The target is an N-acetyltransferase from Alphaproteobacteria, or possibly one domain of it. Its binding site spans an exposed strand, the neighbouring loops and the face of a helix.

Target sequence: MPEDAAQLLDLIRQHALFERATARVTEAGLVSILSTDKPLTHLIVAEDGKSLIGYAAVTFDYALWTVCRFAHLDCLFVRETARGQGIGKRLFERACLLAEEDGAERIEWQTPSWNLDAIRFYQREGGTGQPKIRFSRHVNQPEGSGGSGRH

The starting design is a 93-residue minibinder: DRDRDRDVRSYGDVEYVIREVDNVVRIDILDRRGRPIRGKFVNVYVPDRSGRVRLREVTASEGFRIDRDFRPDATLDEIEDRARDVIRDRFDR

In silico complex, binder last:
Amino acid sequence: MPEDAAQLLDLIRQHALFERATARVTEAGLVSILSTDKPLTHLIVAEDGKSLIGYAAVTFDYALWTVCRFAHLDCLFVRETARGQGIGKRLFERACLLAEEDGAERIEWQTPSWNLDAIRFYQREGGTGQPKIRFSRHVNQPEGSGGSGRH
Amino acid sequence: DRDRDRDVRSYGDVEYVIREVDNVVRIDILDRRGRPIRGKFVNVYVPDRSGRVRLREVTASEGFRIDRDFRPDATLDEIEDRARDVIRDRFDR
């Protein structure tokens, strides 16, 4: 719902700060994502009363080698004050269901190597980790200064 | 556990299975070999069923969604009955 945009933006900014990054998304951008019938990113929120206390974002891609669709868990975050209550596990399980809805055969994600708590959590949830170097490069003309990439 | 004890149900010529994931009751339509058919499912969202903290999708979904017809105390039988209307209208033809 569009009324979720302000709180969701706050969650996204807290998440980015925790990852030592800056989120470029605006409230208007979130309203657009929440209003379209064909979103490129799929959002799940955790709600306690009227307060949003966590979220997950799922995107989809196609793997040529395995000839299959797969999902990316782009974001999974729970407010510090709400951690330790199993909310992360619930968000993860709902993200997996959402991936199944689009016919994804697997869900992939990344976490920084310094985040040992996240690594342990993901291992308990059945994730298999592999070390890789993530590269990036601008294509064409950059749109502007500052910004955050996918994590 | 749930795979081993899978309870295949039928409505007309359509077979399906039901499972619960958090506050979502997921119904998957099966092919003749008993396998879920991609894109043929119903998600029923039951508000407040998972306790004080509620999870909800806030973006549009590709599947069929039922998210306005149930109270938090709805039974699985009530949920299945409503889902059968979708099965009849969308998948039985």
């Amino acid at each position: 719902m569009p009324e979720d945009a302000a709180q969701l933006l706050d969650l996204i900014r807290q998440h980015a700060l925790f990852e030592r990054a800056t989120a470029r998304v605006t409230e208007a951008g979130l309203v657009s994502i929440l209003s379209t019938d064909k979103p490129l990113t799929h959002l799940i929120v955790a709600e306690d009363g009227k307060s949003l206390i966590g979220y997950a974002a799922v995107t989809f891609d196609y793997a040529l080698w395995t000839v299959c669709r797969f999902a990316h868990l782009d974001c999974l975050f729970v407010r510090e004050t709400a951690r330790g209550q199993g909310i992360g596990k619930r968000l993860f399980e709902r993200a997996c269901l959402l991936a199944e809805e689009d016919g994804a055969e697997r869900i992939e994600w990344q976490t920084p190597s310094w985040n040992l708590d996240a690594i342990r959590f993901y291992q308990r949830e059945g994730g298999t980790g592999q070390p890789k170097i993530r590269f990036s490069r601008h294509v064409n003309q950059p749109e502007g200064s500052g910004g955050s990439g996918r994590h | 556990d749930r795979d081993r004890d899978r309870d295949v149900r039928s409505y007309g010529d359509v077979e399906y299975v039901i499972r619960e994931v958090d506050n979502v009751v997921r119904i998957d339509i099966l092919d003749r070999r008993g396998r879920p058919i991609r894109g043929k499912f119903v998600n029923v969202y039951v508000p407040d069923r998972s306790g004080r903290v509620r999870l909800r999708e806030v973006t549009a979904s590709e599947g069929f969604r039922i998210d306005r017809d149930f109270r938090p105390d709805a039974t699985l039988d009530e949920i299945e009955d409503r889902a059968r209307d979708v099965i009849r209208d969308r998948f039985d033809r």

The binder's fifth strand pairs with the target strand running from His42 to Asp48, while other binder side chains meet the helix that carries target Arg90, Arg94 and Glu101. All structures and binding outcomes here are predicted by computer, and none has been measured. Every substitution is in the binder, and each mutant is built from and compared with the incumbent, the best design so far.

What do Arg38Lys, Val53Ala and Arg56Gln do together? Arg38 lies near target Arg69, Val53 packs against target Asp48, Ile53 and Ile87, and Arg56 forms salt bridges with target Asp4 and Glu47.

Prediction: The mutant ranks level with the incumbent, which stays. Ala53 loses the isoleucines and Gln56 the salt bridges, but both keep their backbone hydrogen bonds, which may matter more. Lys38 picks up target Asp102.

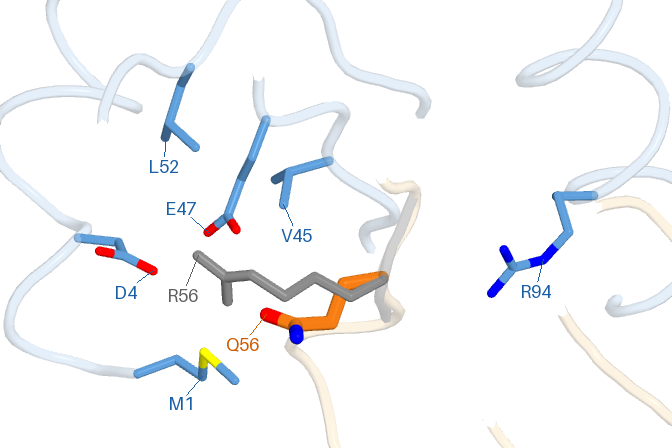
Arg56Gln near target Asp4, Val45 and Glu47, with the old side chain gray, the new one orange and target residues blue. The close-ups each come from a single predicted structure, whose polar contacts are dashed; some don't hold up in repeat predictions, and the text doesn't count them.

How does Val21Thr fare? Val21, on the second strand, rests against target Glu93 and Leu97.

Prediction: The ranking is essentially unchanged, so the substitution is left behind. Thr21 has no lasting target contact, but binder Tyr45 settles against target Arg94 and Leu97, perhaps compensating.

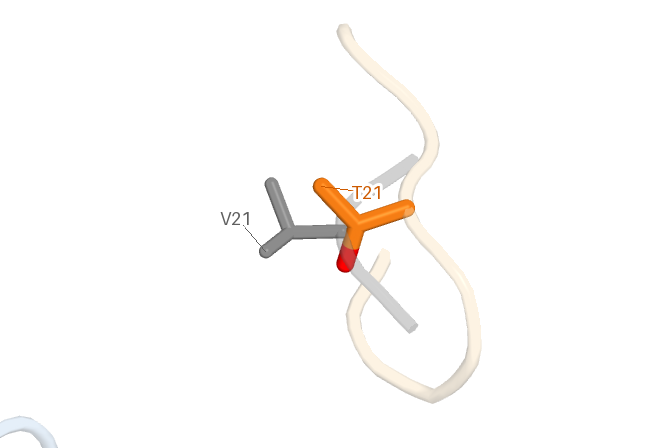
Val21Thr, with the old binder laid onto the new pose and no target residue near enough to draw.

What about Ala60Ser with Glu62Leu? In the loop after the fifth strand, Ala60 contacts target Asp37 and Glu62 grazes target Asp102.

Prediction: The pair scores about the same and is not kept. Ser60 adds a hydrogen bond to the backbone of target Thr36, and Leu62 only brushes target Glu101. Small losses of packing at binder positions 57 and 59 may offset any gain.

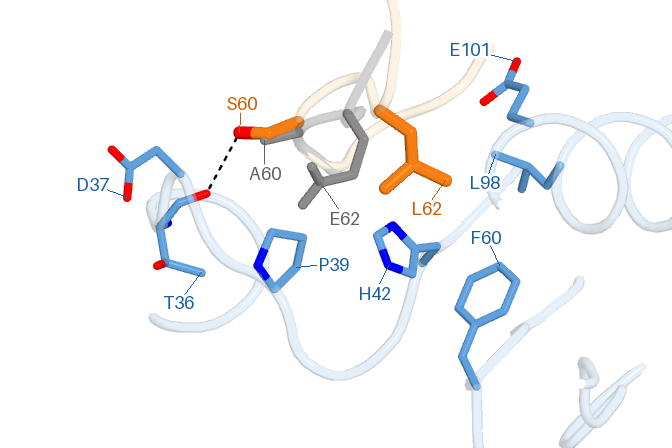
Ala60Ser and Glu62Leu, shown with target Thr36, Asp37 and Glu101.

How do Arg38Trp, Tyr45Arg and Arg52Leu compare with the incumbent? Arg38 sits near the like charge of target Arg69, Tyr45 skims target Arg94 and Glu101, and Arg52 has a salt bridge to target Asp48.

Prediction: This mutant ranks lower and is dropped. Trp38 and Arg45 find no steady partner, and Leu52 hardly reaches the target. The contacts do not reveal which substitution is responsible.

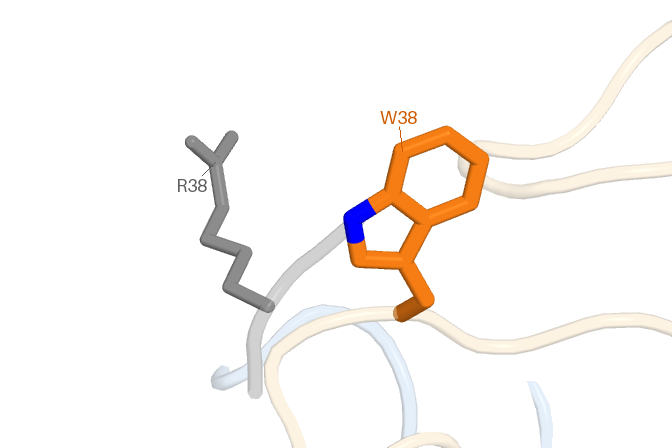
Arg38Trp, with the old binder superimposed on the new pose and no target residue within drawing range.

What happens with Arg56Asn and Ala60Tyr? Arg56 pairs its backbone with target Val45 and its charge with target Asp4 and Glu47, while Ala60 sits against target Asp37.

Prediction: The result scores below the incumbent and is discarded. The binder cannot be placed reliably, so there are no new contacts to read. Since a mutant with Gln56 held level without those salt bridges, the cause may be tyrosine's bulk or asparagine's poor fit to a strand.

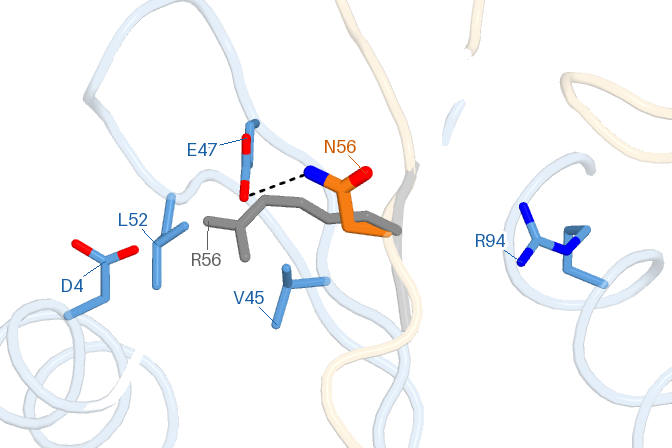
Arg56Asn, shown with target Asp4, Val45 and Glu47.

What does Arg52Pro do alone? Arg52, in the loop before the fifth strand, packs against target Asp48 and forms a salt bridge with it.

Prediction: It ranks higher and becomes the incumbent. Pro52 makes only glancing contact with target Glu47 and Asp48, while binder Arg38 gains a salt bridge to target Asp102. Proline restricts the backbone, so it may hold the loop in a shape that suits strand pairing.

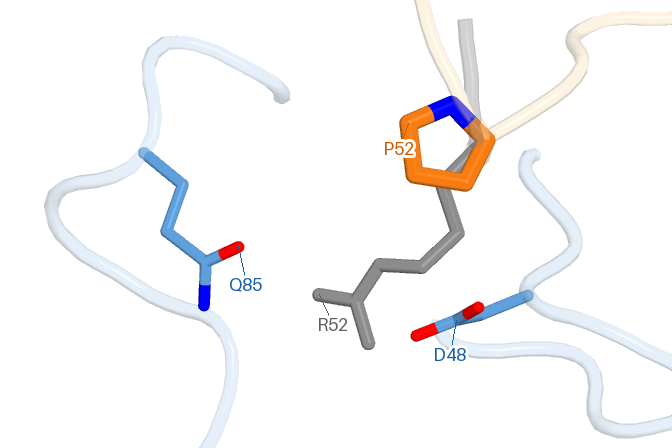
Arg52Pro beside target Asp48 and Gln85.

How does the design respond to Phe41Leu and Thr59Ile? Phe41 lies against target Glu101. Thr59 nestles among target Pro39, His42 and Leu43 and hydrogen-bonds to that leucine's backbone.

Prediction: The pair ranks lower and is set aside. Leu41 still meets target Glu101. Ile59 reaches target Ile33 and Leu34 but loses the hydrogen bond, a plausible cost, though neither substitution is tested alone.

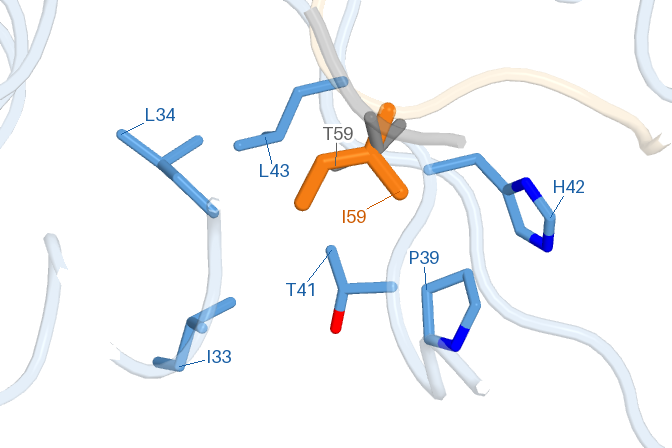
Thr59Ile among target Ile33, Leu34, Pro39, His42 and Leu43.

What of Phe41Trp? Phe41, on the fourth strand, has target Glu101 as its partner.

Prediction: It ties with the incumbent, and phenylalanine stays. Trp41 packs against the same glutamate, so the larger ring seems to find little more to cover.

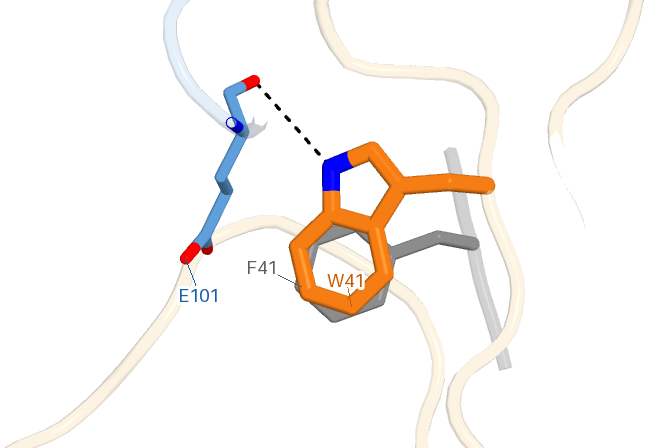
Phe41Trp next to target Glu101.

Where do Asn23Asp and Arg54Asn leave the design? Asn23 hydrogen-bonds to target Arg94, and Arg54 pairs backbone to backbone with target Glu47.

Prediction: This mutant scores above the incumbent and replaces it. Asp23 forms salt bridges with target Arg90 and Arg94, while Asn54 preserves the backbone pairing. An acid facing these arginines is a likely benefit, although the credit cannot be divided.

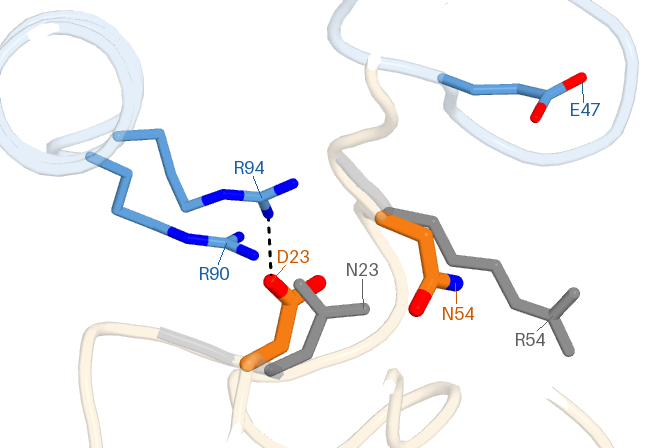
Arg54Asn and Asn23Asp, shown with target Glu47, Arg90 and Arg94.

What follows from Leu55Ile and Thr59Ala? Leu55 fits between target Ala46, Arg90, Leu91 and Arg94. Thr59 packs around target Pro39 and hydrogen-bonds to the backbone of target Leu43.

Prediction: The mutant ranks far lower and is rejected. Ile55 keeps leucine's contacts, but Ala59 scarcely meets the target, and binder Ala60 loses target Asp37. This points toward the missing threonine.

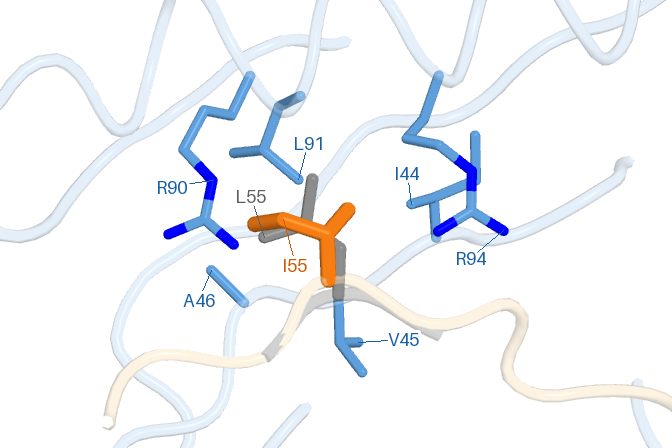
Leu55Ile among target Ala46, Arg90, Leu91 and Arg94.

And Thr59Ala with Ala60Ser? Thr59 contacts target Ile33, Pro39, His42 and Leu43, and Ala60 touches target Asp37 and Pro39.

Prediction: It scores below the incumbent, which is retained. Ala59 pairs its backbone with target Leu43 but covers less surface, and Ser60 makes only faint contact. Every mutant lacking Thr59 has ranked lower, suggesting that its compact shape and hydroxyl both suit this spot.

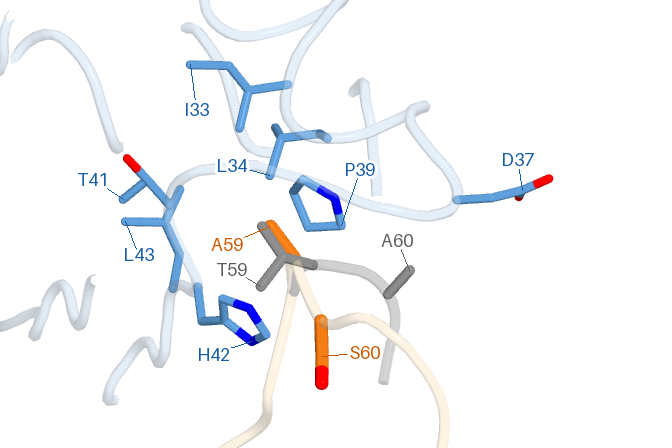
Thr59Ala and Ala60Ser near target Asp37, Pro39, His42 and Leu43.

What is the effect of Leu55Ile, Glu57Ile and Ala83Val? Leu55 lies between target Ala46 and Leu91. Glu57 touches target Leu98 near the like charge of target Glu101, and Ala83, in the binder's helix, has no regular target contact.

Prediction: The combination ranks higher and takes over as incumbent. Ile55 holds the same contacts, Ile57 packs against target Arg94 and Leu98, and Val83 stays off the interface. Replacing a repelled acid with a nonpolar, strand-favouring residue could explain the gain, but no substitution is isolated.

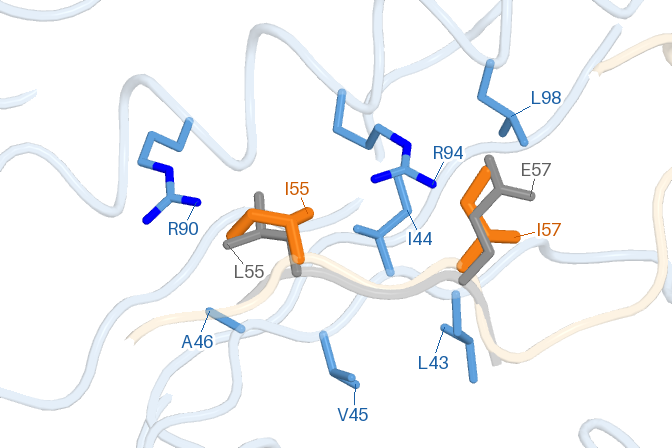
Leu55Ile and Glu57Ile, shown with target Ala46, Arg90, Arg94 and Leu98.

How do Asp22Trp, Val53Gln and Ile55Trp fare? Asp22 has a salt bridge to target Arg90, Val53 contacts target Ile53 and Ile87, and Ile55 sits among target Ala46, Arg90, Leu91 and Arg94.

Prediction: This mutant scores far below the incumbent and goes no further. Trp22 trades the salt bridge for packing and a hydrogen bond to target Glu93. Gln53 is nearly out of contact, and Trp55 retains only target Arg94. Larger side chains may not fit between the target's strand and helix, though the blame cannot be assigned.

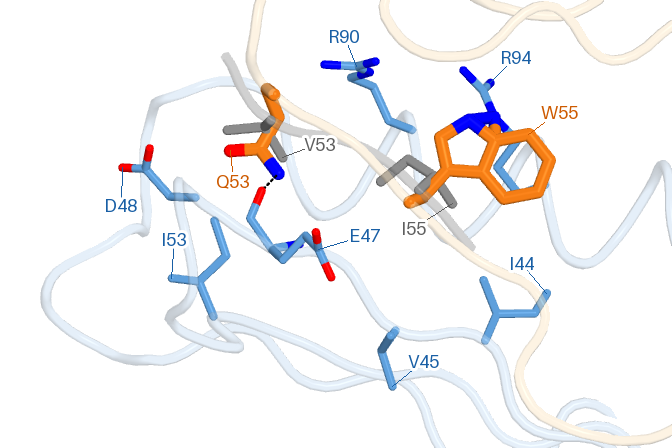
Ile55Trp and Val53Gln near target Asp48, Ile53, Arg90 and Arg94.

What does Val58Leu change? Val58 packs against target Leu34, Leu43 and Val45, and pairs its backbone with that Leu43.

Prediction: The two designs rank alike, and valine remains. Leu58 keeps the backbone pairing and exchanges packing on target Leu43 for target Asp4, apparently an even trade.

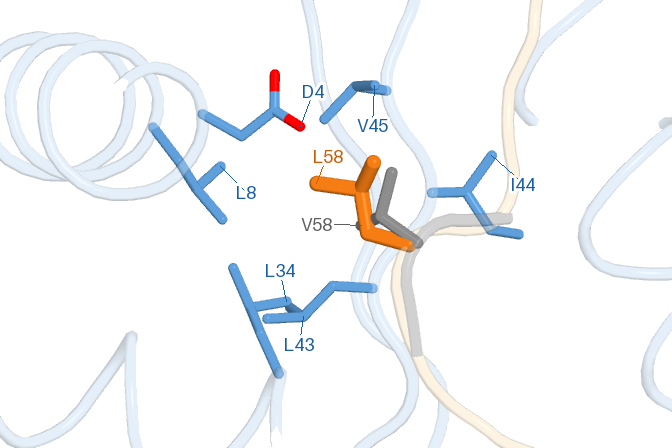
Val58Leu among target Asp4, Leu34, Leu43 and Val45.

What happens with Arg65Leu? Arg65, in a loop, lies along target Glu101 and forms a salt bridge with it.

Prediction: Far lower is where this mutant ranks, so arginine stays. Leu65 still touches the glutamate but cannot pair with its charge. Backbone hydrogen bonds from binder Ala60 to target His42 and binder Gly63 to target Asp102 also vanish, suggesting that the arginine anchors the loop.

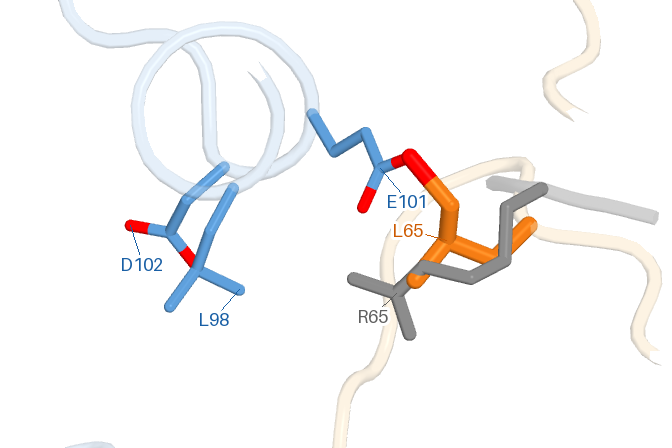
Arg65Leu, shown with target Leu98, Glu101 and Asp102.

How does Ile57Thr compare? Ile57, on the fifth strand, packs against target Arg94 and Leu98.

Prediction: It scores below the incumbent and is not adopted. Thr57 hydrogen-bonds to target Arg94 but loses the packing, and binder Ile55 loses its backbone bond to that arginine. The position seems to prefer a larger nonpolar side chain.

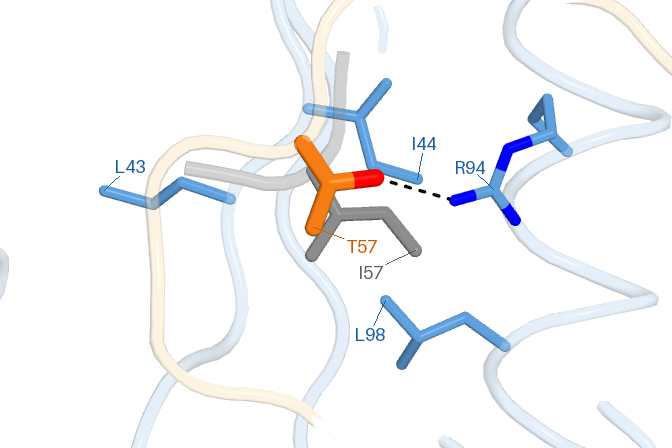
Ile57Thr beside target Arg94 and Leu98.

What does Phe64Lys do? Phe64, in the loop with Arg65, only brushes target Glu101.

Prediction: The mutant ranks far lower, leaving the incumbent in place. Lys64 is just as marginal a contact, yet the backbone hydrogen bonds of binder Ala60 and Gly63 disappear again. Direct contacts do not explain this; the phenylalanine may support the loop from within the binder.

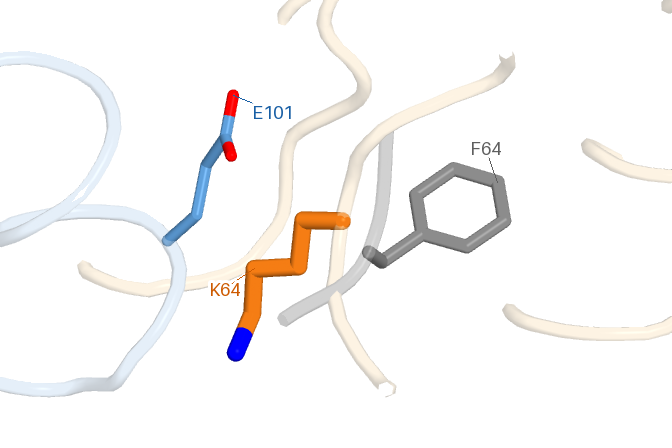
Phe64Lys near target Glu101.

The best design carries Asn23Asp, Arg52Pro, Arg54Asn, Leu55Ile, Glu57Ile and Ala83Val. It ranks far higher than the starting design, and its interface is predicted with confidence.

Final sequence: DRDRDRDVRSYGDVEYVIREVDDVVRIDILDRRGRPIRGKFVNVYVPDRSGPVNIRIVTASEGFRIDRDFRPDATLDEIEDRVRDVIRDRFDR

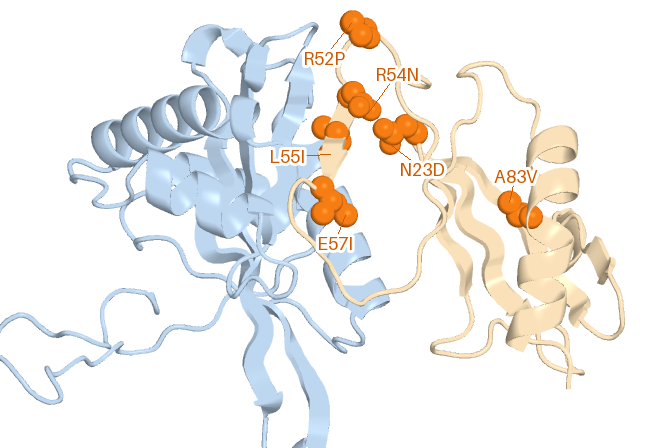
The final complex, with the target pale blue, the binder pale orange and the side chains that differ from the start as orange spheres.

For this target, the predictions favor a binder strand that pairs its backbone with target Leu43, Val45 and Glu47, preceded by proline at binder position 52. They favor moderately sized nonpolar side chains along it: leucine or isoleucine at 55, isoleucine at 57 against target Leu98, and valine or leucine at 58. Threonine at 59 supplies both packing and a hydrogen bond to the target's backbone.

Around that strand, the favored design sets acids at binder positions 22 and 23 against target Arg90, and Arg65 against target Glu101, with Phe64 beside it. The predictions argue against removing Thr59, Phe64 or Arg65, or making position 57 polar. Bulky residues at 55 and 60 also call for caution, although these were tried only alongside other substitutions.